# Substitutions in an antibody against an ArsR-type protein

The target is an HTH arsR-type domain-containing protein from Actinomycetota: MNATKALVLNKKSEVCAIASSPSVISKSDAIATANLLKAVADPVRIRLISMLVDSPEGELCVCNLVEPLELSQPTVSHHLKILAEAGLVSREKRGTWAWYSLDRERFAQLSKVFN

The starting antibody Fv, numbered sequentially along each chain: VH: QVQLVQSGAEVKKPGSSVKVSCKASGGTLRNHGVSWVRQAPGQGLEWMGWIIVKSGTPNYAQKFQGRVIITADESSNTAYMELNSLKSEDTAVYYCAKAVLDYDYDTDTLLPIQMTIWGQGTMVTVSS VL: DIVLTQTPLSLPVSLGDQASISCRSSQSLLHSNGKTYLHWYLQKPGQSPKLLIYKVSKRFSGVPDRFSGSGSGTDFTLKISRVEAEDLGVYFCSQALSPSSLTFGAGTKLELK

This is the structural model for those sequences.
């Protein structure tokens, strides 16, 4: 039947024989990494992250995030929710405004995907 | 506006320990670090160590390794520094400071970079 | 440990003077990520330190534009274009190149003549 048996059959096809076992990312880690990549795969979300990365205080209020993008607040809030659900940002309401901060360890996982 | 409020001044005998608290108000420490810096009377600033608030992972200056314990309680938004085996030269004002974090790919860890908000300081006097 | 040497240790000025403070590092502060984690703090008499300049040249929130930072590698400078009374105090440079080794310069006291 399967690929192991195909390696024995000299007429069946040329099947790649692995001389040694390669290392592979675990399935759970691959799923987590894919979800994280999906969360950042949007021009608006990349721009939001860029503002948070370089923020002087390590956090920004939603007003500071909306203004430079020239988008509606509901649109920006939608994108921030996607980032928050992925664990990339934390939201904290302080009086009138929500404040956002980047989880730097979570963010660093993006650049380590294929280390 | 985020503020850091430290516990009050302490007078201690040599050989004892002190634990200073640092509570944040007006915002979370969640995605930040807390550094501890001391200043002996008339002297400059000396970094003691820091903690990643979310993970509770501390880092200590080599001079204080084995004598200092830095902890954080994210739920109470409070960090702590305990200094053991006190000597007279430990007499100083102890500051906590909120640190912005960056990722250090060389060590695969977080860096405490700029310290943006400082507590008011806690005077610890060690005398017999 | 990385040693930061500040000069001068005392800087007497008149109000309105330009002031310049040097911070020299025993090794390059250029991190492998291309950033330089060199910061300046001001400690006014009786107060906690406050951040002025971070990452060499970036002014922190609320810091007047009369403060500027410059430099690279091992040599860094803080300048005050026109000293005001509220600028008096001790200036510290600091570095954060490694998570286990942060250091401060000895401080430069900016004081009236």

All structures and binding effects here are predictions from computer-built interfaces, not measurements.

## Step 1: Heavy 54 and 103

Carrying heavy lysine 54 to arginine and tyrosine 103 to aspartate, the antibody is predicted to be a far weaker binder than the parent sequence, here the starting design. No reliable pose emerges. In the parent, Lys54 pairs with target Asp103, while heavy Tyr103 lies against target Ala108 and Lys112, hydrogen-bonding to the latter. Arginine keeps its charge, so the lost ring is the likelier cause.

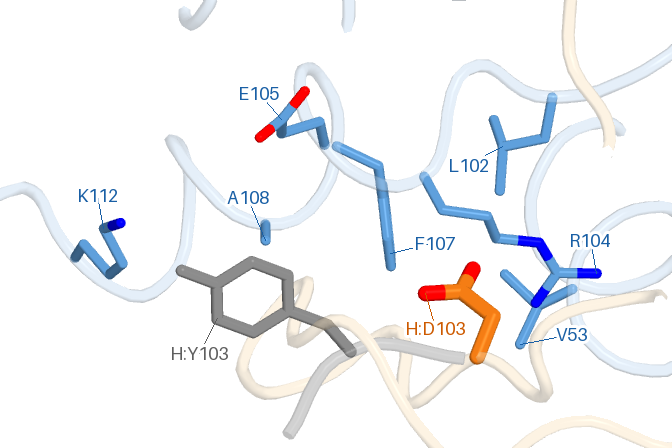
Heavy tyrosine 103 to aspartate, overlaid on the parent pose near target Ala108 and Lys112, with the old side chain gray, the new orange and the target blue. In every panel, a dashed line is a polar contact in that particular model; the text goes by what most predictions agree on, which may be fewer bonds.

## Step 2: Heavy 98, 100 and 103

The mutant has heavy lysine 98 to glutamine, valine 100 to isoleucine and tyrosine 103 to asparagine; predicted binding is greatly diminished. Its pose is uncertain. Glutamine cannot reproduce Lys98's salt bridge to target Glu59, isoleucine adds bulk against target Glu57 and Gly58, and the ring is again missing.

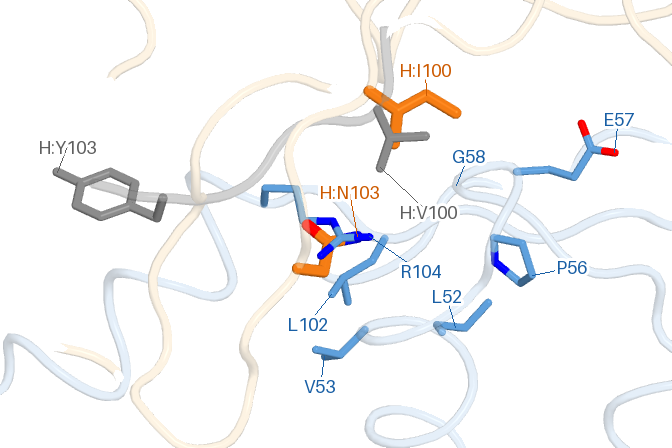
Heavy tyrosine 103 to asparagine and valine 100 to isoleucine, overlaid on the parent pose near target Glu57, Gly58 and Arg104.

## Step 3: Heavy 55 and 99

With heavy serine 55 to lysine and alanine 99 to serine in place, the antibody is predicted to outbind the parent sequence. Neither original residue steadily touches the target. Lys55 reaches from CDR-H2 to form a salt bridge with target Glu105, plausibly explaining the gain, while Ser99 makes no lasting contact. Both are carried forward.

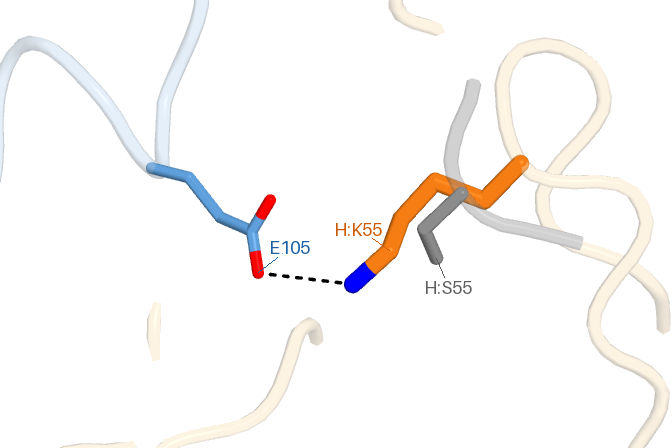
Heavy serine 55 to lysine, beside target Glu105.

## Step 4: Heavy 28 and 55

Carrying heavy threonine 28 to histidine and lysine 55 to histidine, the antibody is expected to bind about as well as the parent sequence, which stays. His28 retains only the backbone hydrogen bond to target Glu92. His55 hydrogen-bonds to target Glu105, suggesting that another polar contact can replace the salt bridge.

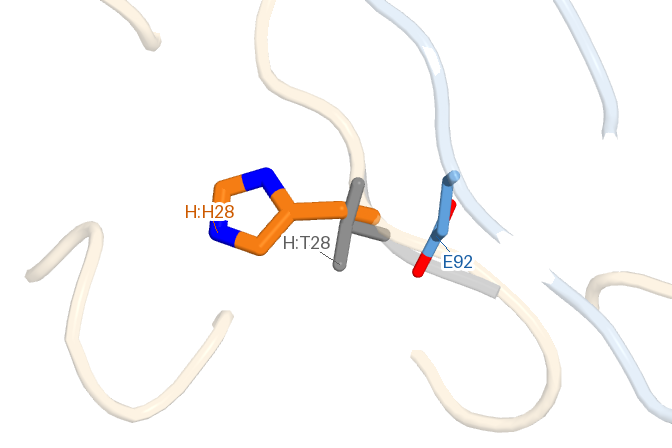
Heavy threonine 28 to histidine, beside target Glu92.

## Step 5: Heavy 32, 103 and 110

This mutant combines heavy histidine 32 to leucine, tyrosine 103 to arginine and leucine 110 to arginine; modelled binding falls sharply. No dependable pose appears. Leucine cannot copy His32's hydrogen bonds to the target backbone at Glu57 and Gly58, and the arginines may be repelled by target Arg104 and Lys112.

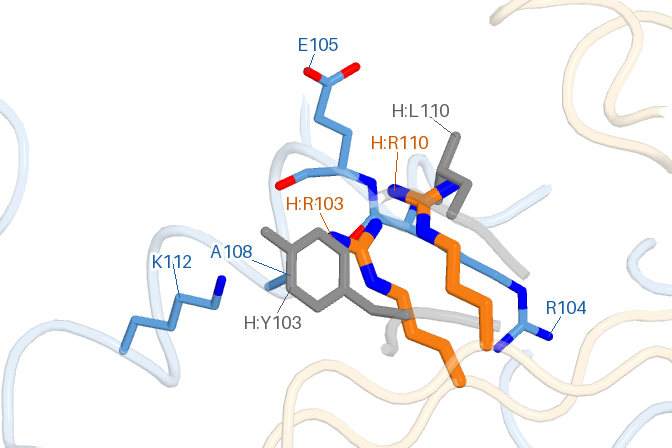
Heavy tyrosine 103 and leucine 110, each to arginine, near target Arg104, Glu105 and Lys112.

## Step 6: Heavy 29 and 30, light 98

With heavy leucine 29 to phenylalanine, heavy arginine 30 to lysine and light serine 98 to arginine, the antibody is expected to outbind the parent sequence. Arg30 only grazes the target, whereas Lys30 rests against target Ser90 and hydrogen-bonds to the Arg91 backbone. That closer fit may explain the gain, though the other substitutions, which lack steady contacts, could help indirectly. All three are kept.

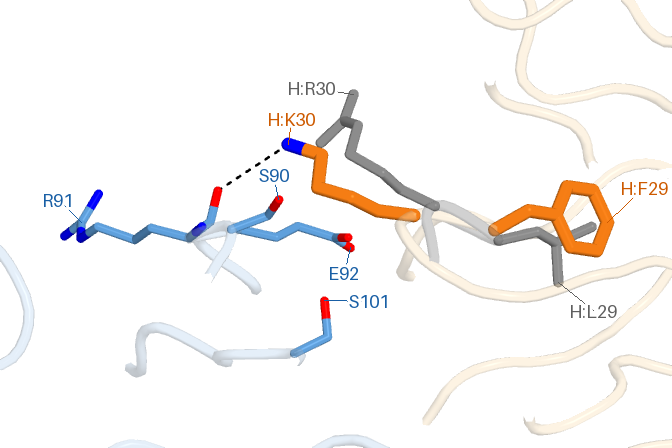
Heavy arginine 30 to lysine and leucine 29 to phenylalanine, near target Ser90 and Arg91.

## Step 7: Heavy 30, light 60

Carrying heavy lysine 30 to tyrosine and light phenylalanine 60 to methionine, the antibody is predicted to be a weaker binder than the parent sequence. Tyr30 trades the bond to target Arg91 for one to Glu59. Met60 still covers target Pro56 and Glu57, perhaps less snugly than a ring.

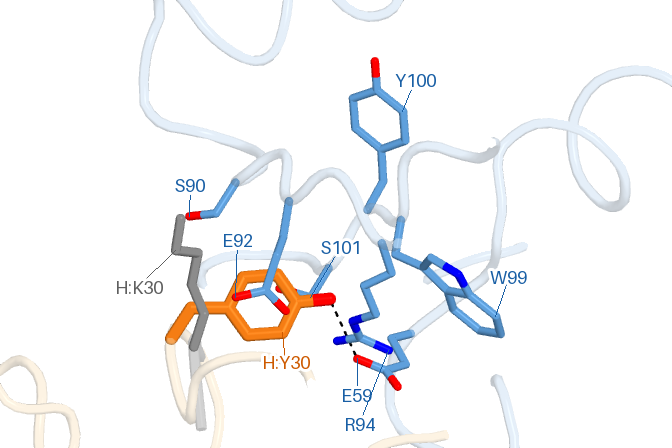
Heavy lysine 30 to tyrosine, near target Glu59, Ser90 and Ser101.

## Step 8: Heavy 31, 32 and 103

The mutant has heavy asparagine 31 to histidine, histidine 32 to glutamate and tyrosine 103 to tryptophan; predicted binding is much diminished. The pose is unresolved. Histidine may disrupt Asn31's hydrogen bonds to target Ser90 and Ser101, Glu32 would face like-charged target Glu59, and tryptophan may be too bulky.

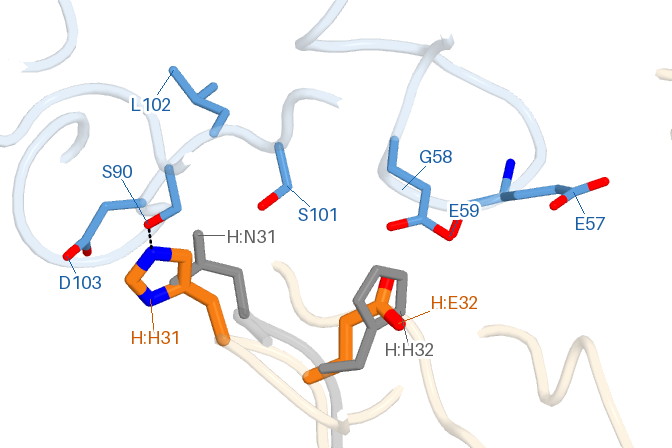
Heavy asparagine 31 to histidine and histidine 32 to glutamate, near target Glu59, Ser90 and Ser101.

## Step 9: Heavy 26, 103 and 110

With heavy glycine 26 to glutamate, tyrosine 103 to isoleucine and leucine 110 to tyrosine, the antibody is predicted to fall far below the parent sequence. No trustworthy pose results. Gly26 only brushes target Arg94, so the trouble may lie in losing Tyr103 or crowding target Glu105, where Leu110 sits.

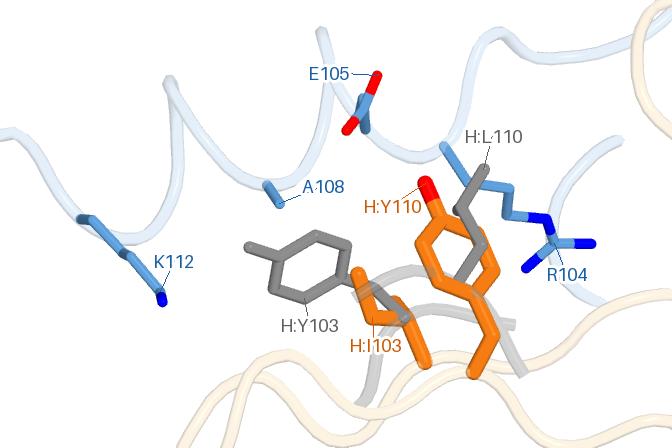
Heavy tyrosine 103 to isoleucine and leucine 110 to tyrosine, near target Glu105 and Lys112.

## Step 10: Heavy 32, 100 and 116

Carrying heavy histidine 32 to tyrosine, valine 100 to leucine and threonine 116 to isoleucine, the antibody is predicted to bind more weakly than the parent sequence. Ile116 gains contact with target Glu57, but Tyr32 leaves target Glu59 and Leu100 only skims the loop Val100 rests on. Heavy Thr28 also loses its bonds to target Glu92, suggesting that the larger residues shift the fit.

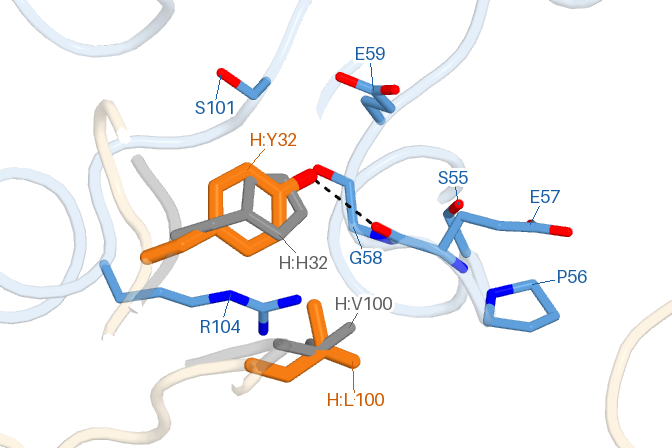
Heavy histidine 32 to tyrosine and valine 100 to leucine, beside target Glu57, Gly58 and Glu59.

## Step 11: Heavy 28 and 55, light 61

This mutant combines heavy threonine 28 to phenylalanine, heavy lysine 55 to leucine and light serine 61 to isoleucine; computed binding is diminished. Each removes a polar side-chain bond, to target Glu92, Glu105 and Glu57 respectively. Nonpolar contact seems a poor replacement beside these carboxylates.

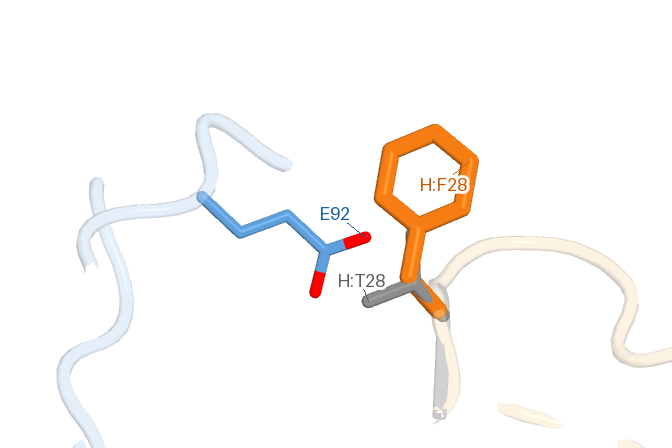
Heavy threonine 28 to phenylalanine, beside target Glu92.

## Step 12: Heavy 101 and 103, light 60

With heavy leucine 101 to alanine, heavy tyrosine 103 to phenylalanine and light phenylalanine 60 to tyrosine, the antibody is expected to badly underperform the parent sequence. Ala101 keeps the backbone bond to target Arg104, and Tyr60 adds a bond to target Glu57. Phe103 preserves the ring contacts but cannot hydrogen-bond to target Lys112. The hydroxyl may matter, although CDR-H1 contacts also rearrange.

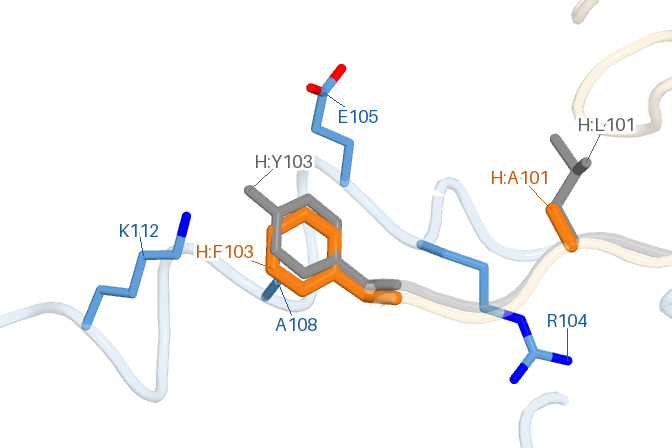
Heavy tyrosine 103 to phenylalanine and leucine 101 to alanine, near target Arg104 and Lys112.

## Step 13: Heavy 27 and 116

Carrying heavy glycine 27 to histidine and threonine 116 to asparagine, the antibody is modelled as a much weaker binder than the parent sequence. Both original residues sit at the interface's fringe. His27 now leans on target Arg94, and Asn116 bonds to the target Glu57 backbone. These added contacts do not explain the loss.

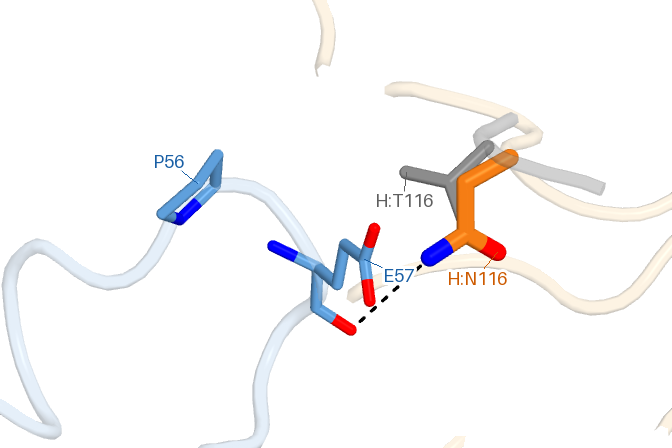
Heavy threonine 116 to asparagine, beside target Pro56 and Glu57.

## Step 14: Heavy 27, 31 and 55

The mutant has heavy glycine 27 to phenylalanine, asparagine 31 to aspartate and lysine 55 to leucine; predicted binding drops steeply. No pose is convincing. Asp31 would put negative charge beside target Asp103, and Leu55 cannot pair with target Glu105. As in step 13, the loop may also need glycine's flexibility.

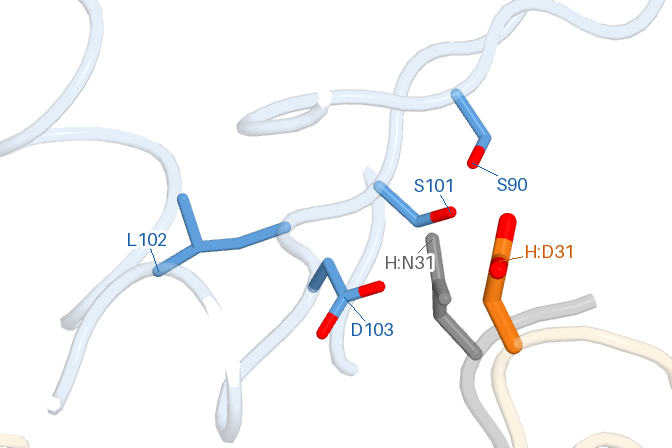
Heavy asparagine 31 to aspartate, overlaid on the parent pose near target Ser90, Ser101 and Asp103.

## Step 15: Heavy 28 and 114, light 96

With heavy threonine 28 to serine, heavy glutamine 114 to arginine and light alanine 96 to valine, the antibody is predicted to outbind the parent sequence. Ser28 keeps a hydrogen bond to target Glu92, and Val96 makes no steady contact. Gln114 bonds to the target backbone at Pro56; the longer Arg114 also reaches that of Ser55 and lies against the proline, plausibly providing the gain. All three are kept.

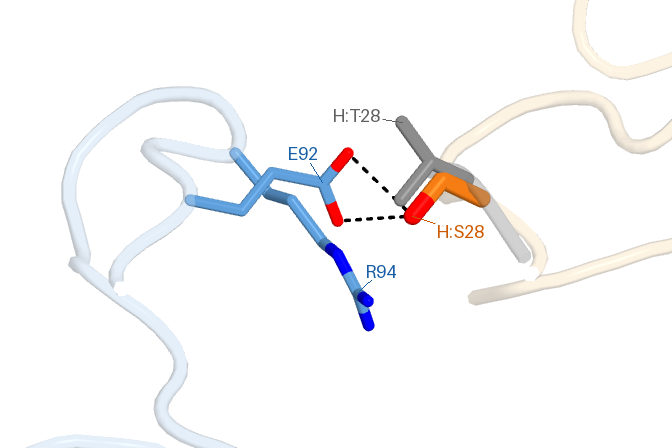
Heavy threonine 28 to serine, near target Glu92 and Arg94.

## Step 16: Heavy 102 and 105, light 54

Carrying heavy aspartate 102 to tyrosine, heavy tyrosine 105 to arginine and light tyrosine 54 to tryptophan, the antibody is expected to bind more weakly than the parent sequence. Tyr105 covers target Ala108, Ser111 and Lys112, hydrogen-bonding to the serine; Arg105 loses all this, perhaps repelled by the lysine. Tyr102 makes no lasting contact, and Trp54's added reach to target Asp54 apparently cannot compensate.

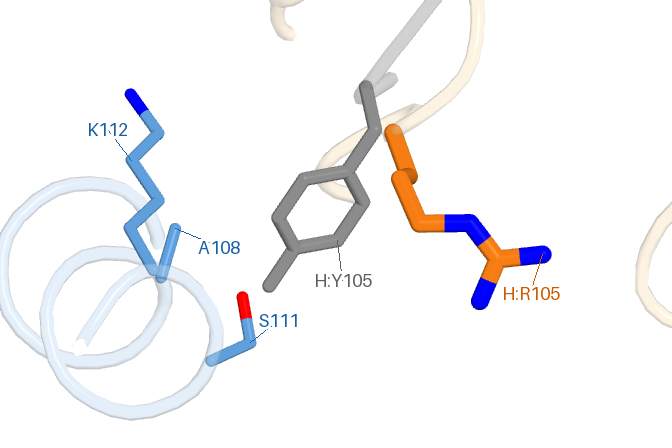
Heavy tyrosine 105 to arginine, near target Ala108, Ser111 and Lys112.

## What the predictions favor

The best design comes from step 15, includes the substitutions of steps 3 and 6, and is predicted to bind far better than the start: VH: QVQLVQSGAEVKKPGSSVKVSCKASGGSFKNHGVSWVRQAPGQGLEWMGWIIVKKGTPNYAQKFQGRVIITADESSNTAYMELNSLKSEDTAVYYCAKSVLDYDYDTDTLLPIRMTIWGQGTMVTVSS VL: DIVLTQTPLSLPVSLGDQASISCRSSQSLLHSNGKTYLHWYLQKPGQSPKLLIYKVSKRFSGVPDRFSGSGSGTDFTLKISRVEAEDLGVYFCSQVLRPSSLTFGAGTKLELK

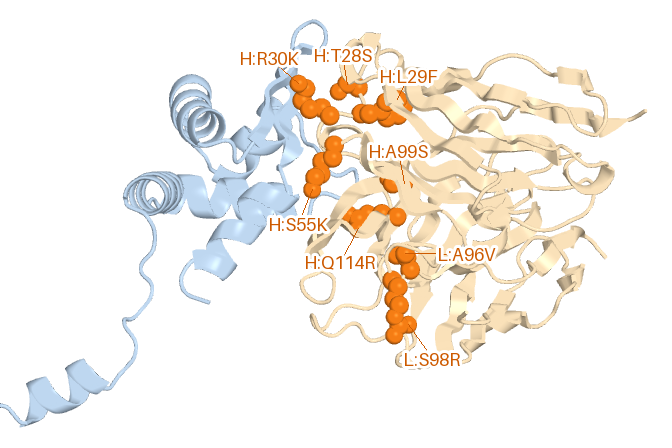
The final complex, with the target pale blue, the antibody pale orange and substituted side chains as orange spheres.

Because substitutions come in groups, individual preferences remain inferences. Along the target helix from Arg104 to Lys112, the predictions favor heavy Tyr103 and Tyr105, offering both rings and hydroxyls, beside Leu110 and the Lys112 partner Asp108. Every variant replacing Tyr103 fares far worse.

Target Glu59, Asp103 and Glu105 suit heavy lysines 98, 54 and 55, though histidine seems tolerable at 55. The target strands favor polar partners: heavy Ser28 for Glu92, and Lys30 and Asn31 around Ser90 and Ser101. The target loop from Ser55 to Glu59 favors backbone hydrogen bonds from heavy His32 and Arg114, a compact heavy Val100, and light Tyr54 and Phe60 against Pro56.

The predictions argue against facing like charges, swapping polar partners of glutamates for nonpolar ones, and adding bulk at heavy Gly27 or Val100.